# A minibinder against GTP pyrophosphokinase

The starting design was a helical minibinder of 71 residues, lying across a mostly helical face of a GTP pyrophosphokinase from the Terrabacteria group (the sequence used may be a single domain of it). All structures and binding effects described here were inferred by computation, and none was observed in an experiment.

Target sequence: MIYTTLTKEALKIAYEAHKEQLDKSGLPYIFHPFYLASKMKGEYSICVALLHGVVEDSNYTINDLIGAGFLLEVIEAIRMLIYSKDSLYFDYIKEIKNNMLAAIVKIEDLKHNSDLTRLNQITIRG

Starting binder sequence: MSEEEREKYLEELYKLIFEILFENLDFSEEEAEDFVEFLRENGTVEQIEVIFDFLRNLGKNSSPEFEELSQ

This is the structural model for those sequences.
């Protein structure tokens, strides 16, 4: 079993950044990055999944992540995920096609956000 | 599964999660206990199982070569 330095650091950063955060439905946000990471198959995509909301939702910056030693491929994927929220649909498709780490994480992020809406409804009912 | 069996099952998951965090991921004892307590207070069984499977399998498929091909 290989717990790499990068995945350990990403997991601790994500925990610290999100442990008190609530999502828009009032539920603990931290399950989202952990769920996305559980769908990833490699070290870099695991790091991107864990970290993708950290810059947007906490005091961590891209420079903090660079200083922590994350590789440029991971950093660029995180940048693209941040930028894609504000892009027109056409520009968003171009960006995601250029970075497969960002694409994999974005696809799972979109799927999970849809499931969270349905999960909240199911949890309330039953 | 009975409620007692479910509680025993969850307590085993919490123990295993704590051990991975503390022994393998450099969480302090306090950090690992805080995280497990967070899961106990806020997690569904399904969410806790996802986190356990993630932590257990972390690194088994984390090669740069495998990552590149998983697209």
């Amino acid at each position: 079993m290989i717990y790499t330095t990068l995945t350990k650091e990403a997991l601790k950063i994500a925990y610290e950044a999100h442990k008190e955060q609530l999502d828009k439905s009032g539920l603990p946000y931290i399950f989202h990055p952990f769920y996305l990471a559980s769908k990833m198959k490699g070290e870099y995509s695991i790091c991107v999944a864990l970290l993708h909301g950290v810059v947007e939702d906490s005091n961590y910056t891209i420079n903090d992540l660079i200083g922590a030693g994350f590789l440029l491929e991971v950093i660029e994927a995180i940048r693209m995920l941040i930028y894609s929220k504000d892009s027109l649909y056409f520009d968003y498709i171009k960006e995601i096609k250029n970075n497969m780490l960002a694409a994999i994480v974005k696809i799972e992020d979109l799927k999970h956000n849809s499931d969270l809406t349905r999960l909240n409804q199911i949890t309330i009912r039953g | 599964m009975s409620e007692e069996e479910r509680e025993k099952y969850l307590e085993e998951l919490y123990k295993l999660i704590f051990e991975i965090l503390f022994e393998n991921l450099d969480f302090s004892e306090e950090e690992a206990e805080d995280f497990v307590e967070f899961l106990r207070e806020n997690g569904t069984v399904e969410q806790i199982e996802v986190i356990f499977d993630f932590l257990r399998n972390l690194g088994k498929n984390s090669s740069p070569e495998f990552e590149e091909l998983s697209q």

The end of the binder's first helix and the following loop covered target Y3, K8, L11, K12 and Y15, with binder D26 and E31 forming salt bridges to target K8 and K12 respectively. From the second helix, binder F35 and F38 lay against a patch made of target Y15, P28, I30, F31 and F34. The third helix ran from target F31 and Y35 past A37, S38 and I46 to the target's N-terminus. Each variant was made from the best design so far and compared with it.

1. Against the starting design, L25→M with D53→K was predicted to give a better binder. In the loop after the first helix, L25 had touched target Y3 and K8, whereas methionine lay against K8 and L11. Binder F54 meanwhile lost its contact with L11. Position 53, in the third helix, made no lasting contact as either residue. The long, flexible methionine may have reached the hydrophobic surface more easily, but the charge reversal could also have contributed. Both swaps were carried forward.

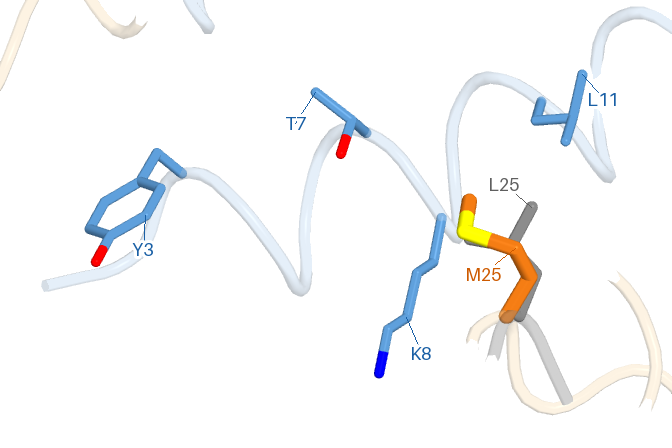
L25→M beside target Y3, T7, K8 and L11, with the old side chain in gray, the new one in orange and target residues in blue. These views use one predicted model apiece and draw its polar contacts as dashes; the description keeps to bonds found in a majority of the models.

2. The V50→W and F54→I variant, modelled with the target, appeared to be a far weaker binder. In the third helix, V50 had rested on target Y35, and F54 on target F34, A37, S38, I46 and L50. The variant could not be placed reliably, so there were no new contacts to interpret. Tryptophan may have been too bulky for a valine's place, or the branched isoleucine a poor substitute for the ring. Neither swap was kept.

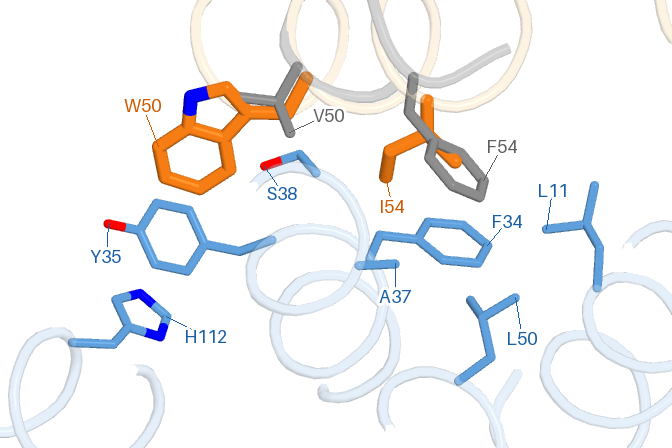
V50→W and F54→I, with target residues including F34, Y35, A37, S38 and L50.

3. Where L58→V was made, the predicted affinity slipped. Leucine, near the end of the third helix, had reached target T7 and I46, while valine touched only target Y3. Valine is also hydrophobic, but it is shorter and less favourable in a helix, so reach and shape probably mattered here. L58 stayed.

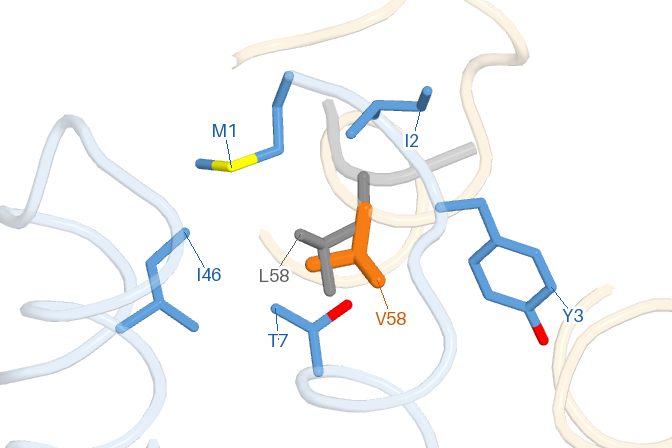
L58→V among target M1, I2, Y3, T7 and I46.

4. N61→I left the design a stronger binder by prediction. The asparagine, in the loop after the third helix, had made no persistent contact. Isoleucine settled against target I46, and binder G59 gained a backbone-to-backbone hydrogen bond with target I2. A nonpolar side chain plausibly anchored the loop on this hydrophobic spot and helped align the nearby backbone. The variant became the best design so far.

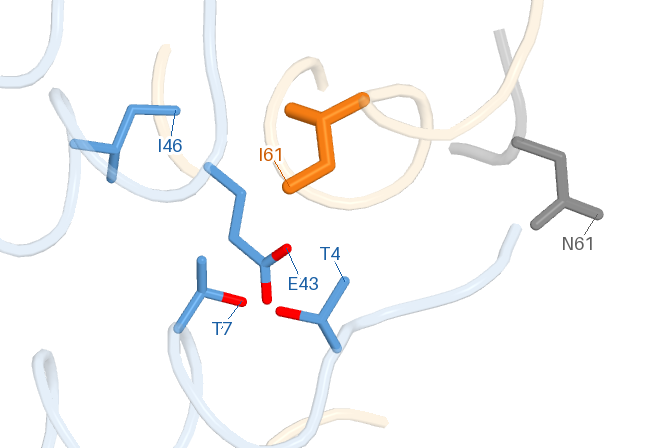
N61→I near target T4, T7, E43 and I46, with the old binder overlaid on the new pose.

5. The variant with F54→L, S62→Y and E67→A showed a gain in computed affinity. Leucine at 54 kept target A37 and S38, gave up I46 and L50, and touched F34. In the loop, S62 had only grazed target I2, whereas tyrosine lay against target T4 and E43 and hydrogen-bonded to E43. Position 67, in the fourth helix, went from no regular contact to brushing target K41. The tyrosine offered both a broad surface and a hydroxyl suited to a carboxylate, although no swap could be credited alone. All three were carried forward.

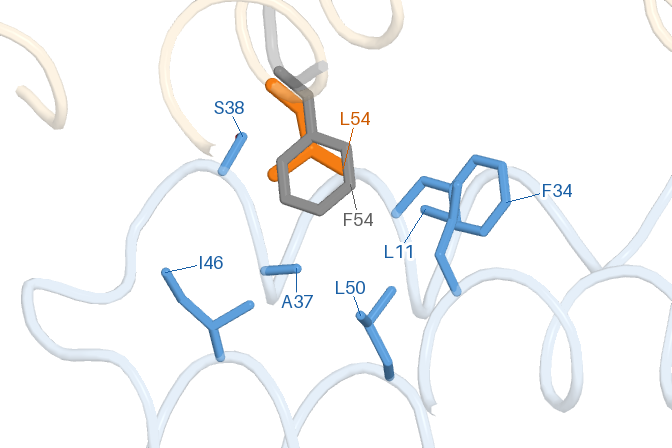
F54→L with target L11, F34, A37, S38, I46 and L50.

6. With D26→E, I51→V and L58→V, the modelled interaction was undermined. Glutamate at 26 kept the salt bridge to target K8 but lost the backbone hydrogen bond to K12. Valine at 51, in the third helix, still met target F31 and F34. At 58, leucine had covered target Y3, T7 and I46, and valine retained only T7. Binder M25, F27 and L55 also lost touch with target Y3, Y15 and L11 respectively. The result was consistent with the cost of L58→V alone, and the variant was dropped.

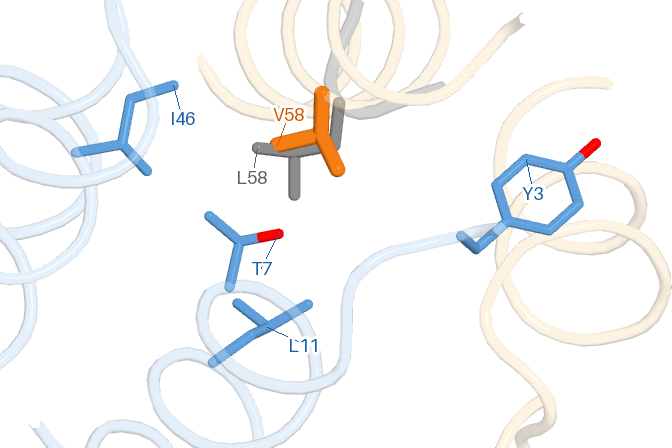
L58→V with target Y3, T7, L11 and I46.

7. Against the best design so far, L55→F, L58→D and K60→A were predicted to make a much poorer binder. All three lay in the third helix. Phenylalanine at 55 preserved the backbone hydrogen bond to target Y3 and the contact with L11. Aspartate at 58, however, lost target Y3, T7 and I46, and alanine at 60 lost target M1. The binder moved on the target, bringing its M25 and L54 against target M1 and breaking the bond from its G59 to target I2. A charge in a largely nonpolar site was the likeliest cause, though it was not tested alone. None was kept.

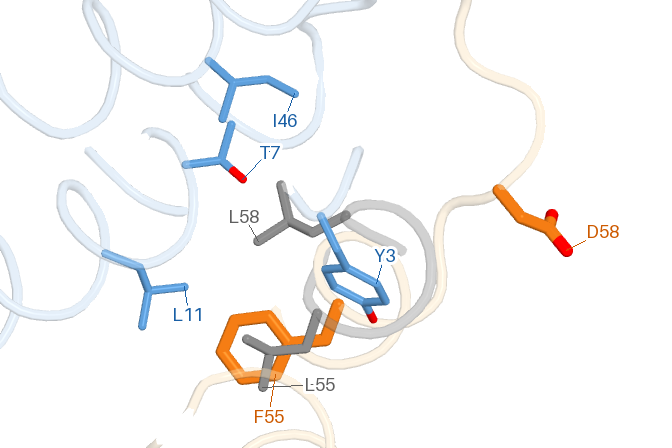
L55→F and L58→D beside target Y3, T7, L11 and I46.

8. The I51→V and L58→V variant seemed, in the model, a far weaker binder. Both valines kept their predecessors' partners: target F31 and F34 for position 51, and Y3, T7 and I46 for 58. Elsewhere, binder D26 lost its salt bridge to target K8, L55 left target L11, and Y62 lost its hydrogen bond to target E43. New hydrogen bonds joined binder N24 to target K8 and binder D34 to target Y15. Smaller side chains may have filled the interface less well, but the contacts did not clearly explain so large a loss. Variant 6 had the same valines and fared less badly, which argued against blaming its D26→E. Both swaps were discarded.

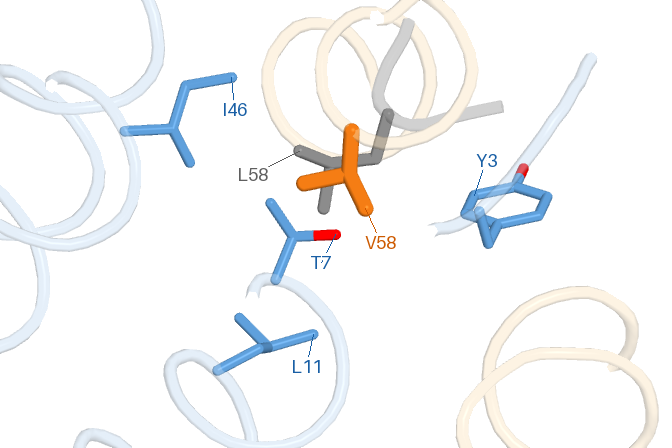
L58→V surrounded by target Y3, T7, L11 and I46.

9. Where V45→L was made, the predicted affinity was roughly preserved. Neither side chain at this third-helix position engaged the target, so the extra carbon presumably had nothing to add to the interface. V45 was retained.

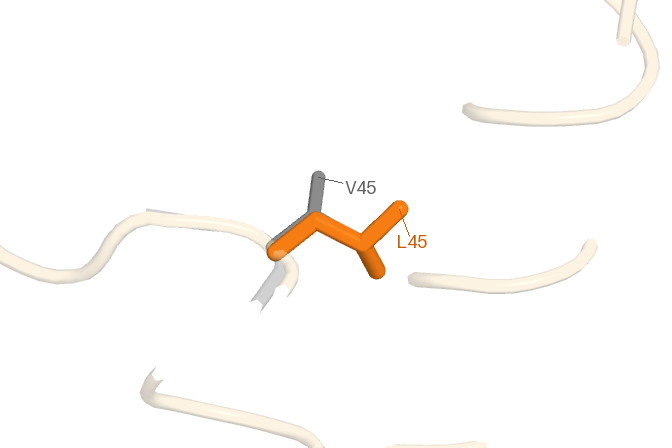
V45→L, with no target residue near enough to be drawn.

10. L16→E and F35→I left a much weaker binder in the prediction. Position 16, in the first helix, stayed clear of the target. F35, in the second, had spanned target Y15 and F34, and isoleucine kept only Y15. Binder D34 gained hydrogen bonds to that tyrosine while binder F27 lost contact with it. Relief of the like-charge pairing between binder E31 and target E16 did not rescue the variant. The ring may have been needed to bridge the target's aromatics, or glutamate may have disturbed the binder's own core. Neither swap was adopted.

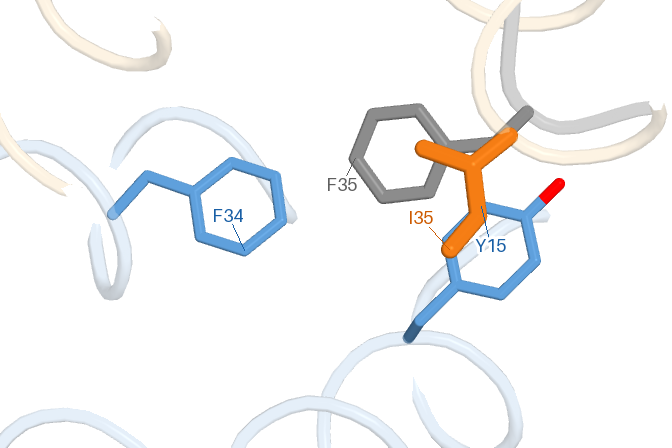
F35→I next to target Y15 and F34.

11. The variant with F38→Y and Y62→E showed a loss in computed affinity. F38 had covered target P28, I30 and F31. Tyrosine kept I30 and F31, exchanged P28 for Y15 and K19, and hydrogen-bonded to the backbone of K19. Glutamate at 62 lost target T4 and E43, perhaps repelled by the latter's negative charge. The binder sat differently, and its F27 and F66 came away from target Y15 and K41 respectively. The new hydrogen bond apparently did not make up for these changes, and the variant was set aside.

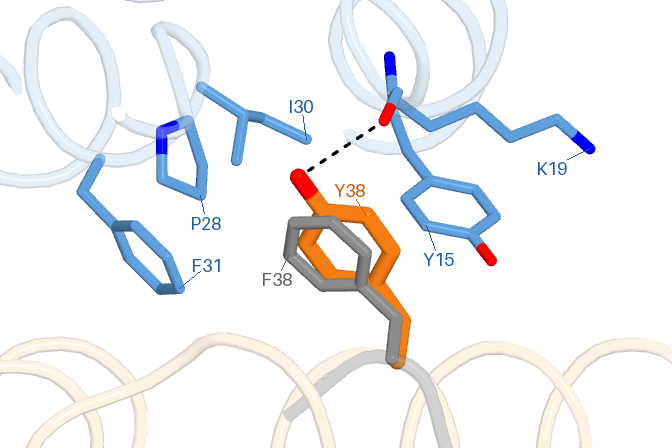
F38→Y with target Y15, K19, P28, I30 and F31.

12. Owing to F66→E, the predicted interaction was weakened. The phenylalanine, in the fourth helix, had lain against target K41. Glutamate might have paired with that lysine but made no stable contact, and binder Y62 also lost its hold on target T4 and E43. The ring probably used the lysine's nonpolar stalk and helped position the neighbouring loop. F66 stayed.

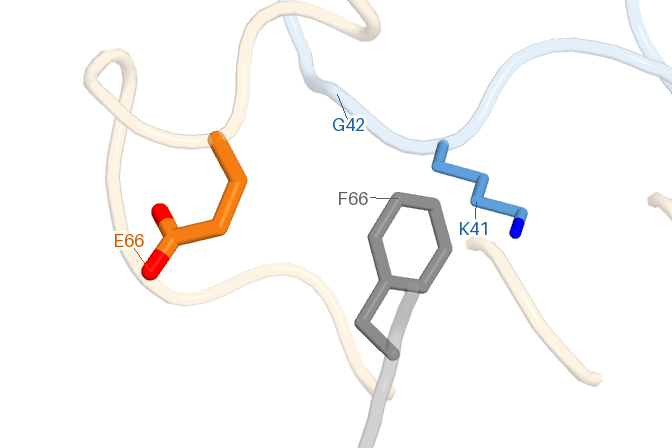
F66→E near target K41 and G42, with the old binder overlaid on the new pose.

13. Compared with the best design so far, R56→Q, G59→A and S63→A were predicted to yield a far poorer binder. In the third helix, glutamine lost the arginine's light contact with target M1 and Y3, and alanine at 59 lost the backbone hydrogen bond to target I2. Loop position 63 had no partner either way. Binder Y62 and F66 also separated from target E43 and K41 respectively. Glycine allows close approaches and backbone angles that alanine does not, which could explain the loss, though the swaps were not separated. None was carried forward.

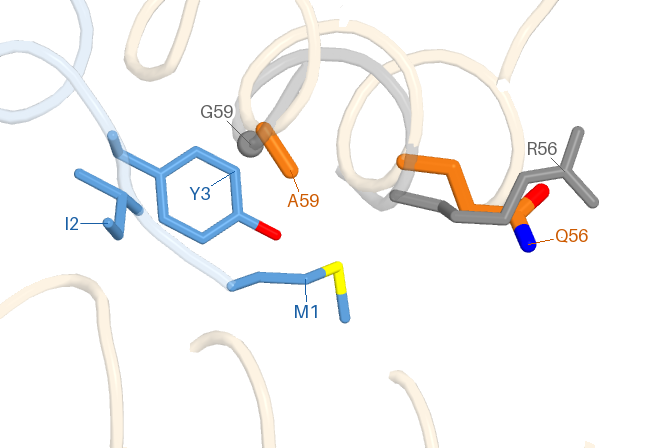
R56→Q and G59→A beside target M1, I2 and Y3.

14. The L58→A and F66→W variant, once modelled, looked a far weaker binder. Alanine reached none of target Y3, T7 and I46, and tryptophan left target K41 and merely skimmed T4. The binder was displaced, with its L54 now meeting target M1, while its I20, G59 and I61 lost target Y3, I2 and E43 respectively. Emptying the leucine's site probably contributed, as the earlier swaps at 58 suggested, but the larger ring may also have fitted badly. The variant was dropped.

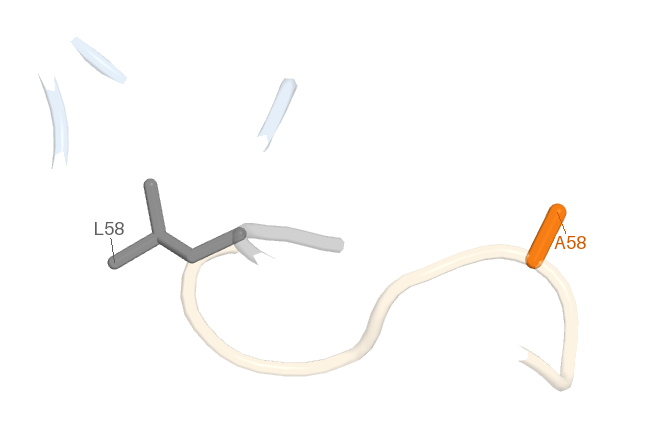
L58→A, with the old binder overlaid on the new pose and no target residue near enough to be drawn.

15. Where L54→V and I61→E were made, the computed affinity fell steeply. Valine still touched target F34, A37 and S38. Glutamate at 61 gave up target E43 and I46 for a glancing contact with M1, and binder Y62 lost its hydrogen bond to E43. An acid was presumably ill suited to a spot between a hydrophobic residue and another acid, although the smaller valine may have added to the cost. Neither swap was kept.

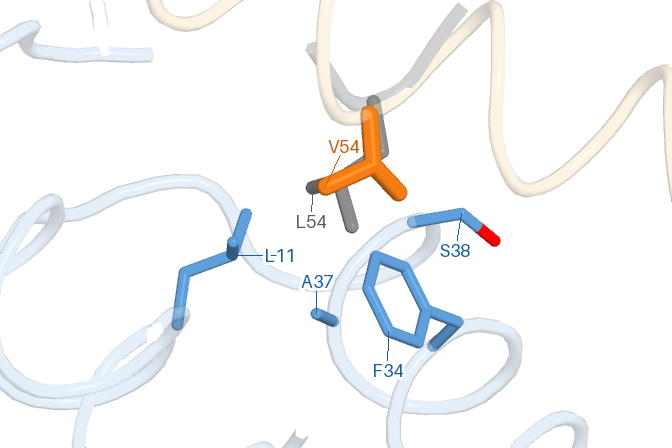
L54→V with target L11, F34, A37 and S38.

16. Y62→H with Q71→E left the design about equally good as a predicted binder. Histidine only brushed target T4 and E43 and lacked the tyrosine's hydrogen bond. At the binder's C-terminus, glutamate lost the glutamine's faint contact with target K41. This suggested that the hydrogen bond from Y62 was dispensable, and cautioned against blaming its loss in other variants. The best design so far was unchanged.

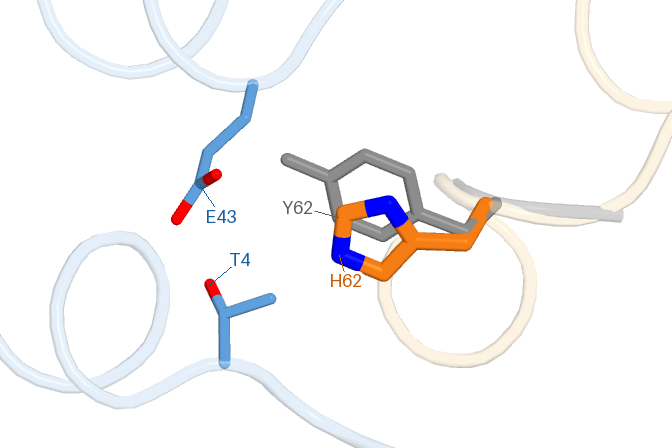
Y62→H next to target T4 and E43.

17. The variant with D26→Y, F38→V and I61→H showed a large loss in predicted affinity. Tyrosine at 26 lay along target K8, E9 and K12 and kept the backbone hydrogen bond to K12, but could not form the salt bridge. Valine at 38 retained target P28 and lost I30 and F31, while histidine at 61 lost target E43 and I46. Binder I20 and L55 also left target Y3 and L11 respectively, and Y62 lost its hydrogen bond. With changes spread across the interface, no single cause could be assigned. The swaps were discarded.

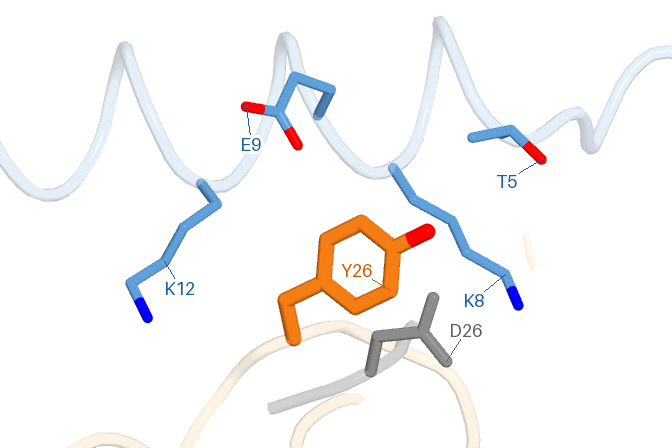
D26→Y with target T5, K8, E9 and K12.

The best design overall was variant 5, which carried L25→M, D53→K, F54→L, N61→I, S62→Y and E67→A. It was predicted to bind far better than the starting design, and its interface was modelled with confidence.

Final binder sequence: MSEEEREKYLEELYKLIFEILFENMDFSEEEAEDFVEFLRENGTVEQIEVIFKLLRNLGKIYSPEFAELSQ

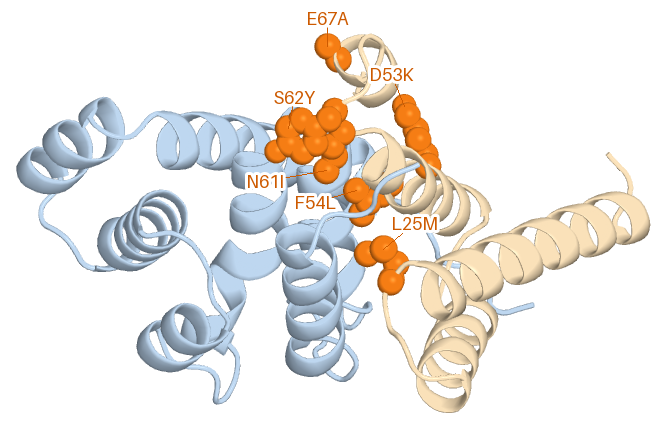
The whole final complex, with the target in pale blue, the binder in pale orange and side chains that differ from the start as orange spheres.

For this target, the predictions favoured a continuous nonpolar surface with well-fitted side chains. The clearest preferences, each backed by a single swap, were for binder leucine at 58 against target Y3, T7 and I46, isoleucine at 61 against target I46, and phenylalanine at 66 against target K41. Combined swaps also pointed to binder methionine at 25 near target L11, phenylalanines at 35 and 38 over the target's aromatic patch, isoleucine at 51 and leucine at 54 near target F34, and glycine at 59 beside the backbone of target I2. Acidic binder residues at 26 and 31 complemented target K8 and K12, and position 62 accepted either tyrosine or histidine.

The predictions disfavoured shortening the hydrophobic side chains at the interface, especially at binder position 58. Variants with an acid at 58, 61, 62 or 66 also fared worse, as did the one pairing tryptophan at 50 with isoleucine at 54. New hydrogen bonds did not compensate in variants that gave up nonpolar contact elsewhere.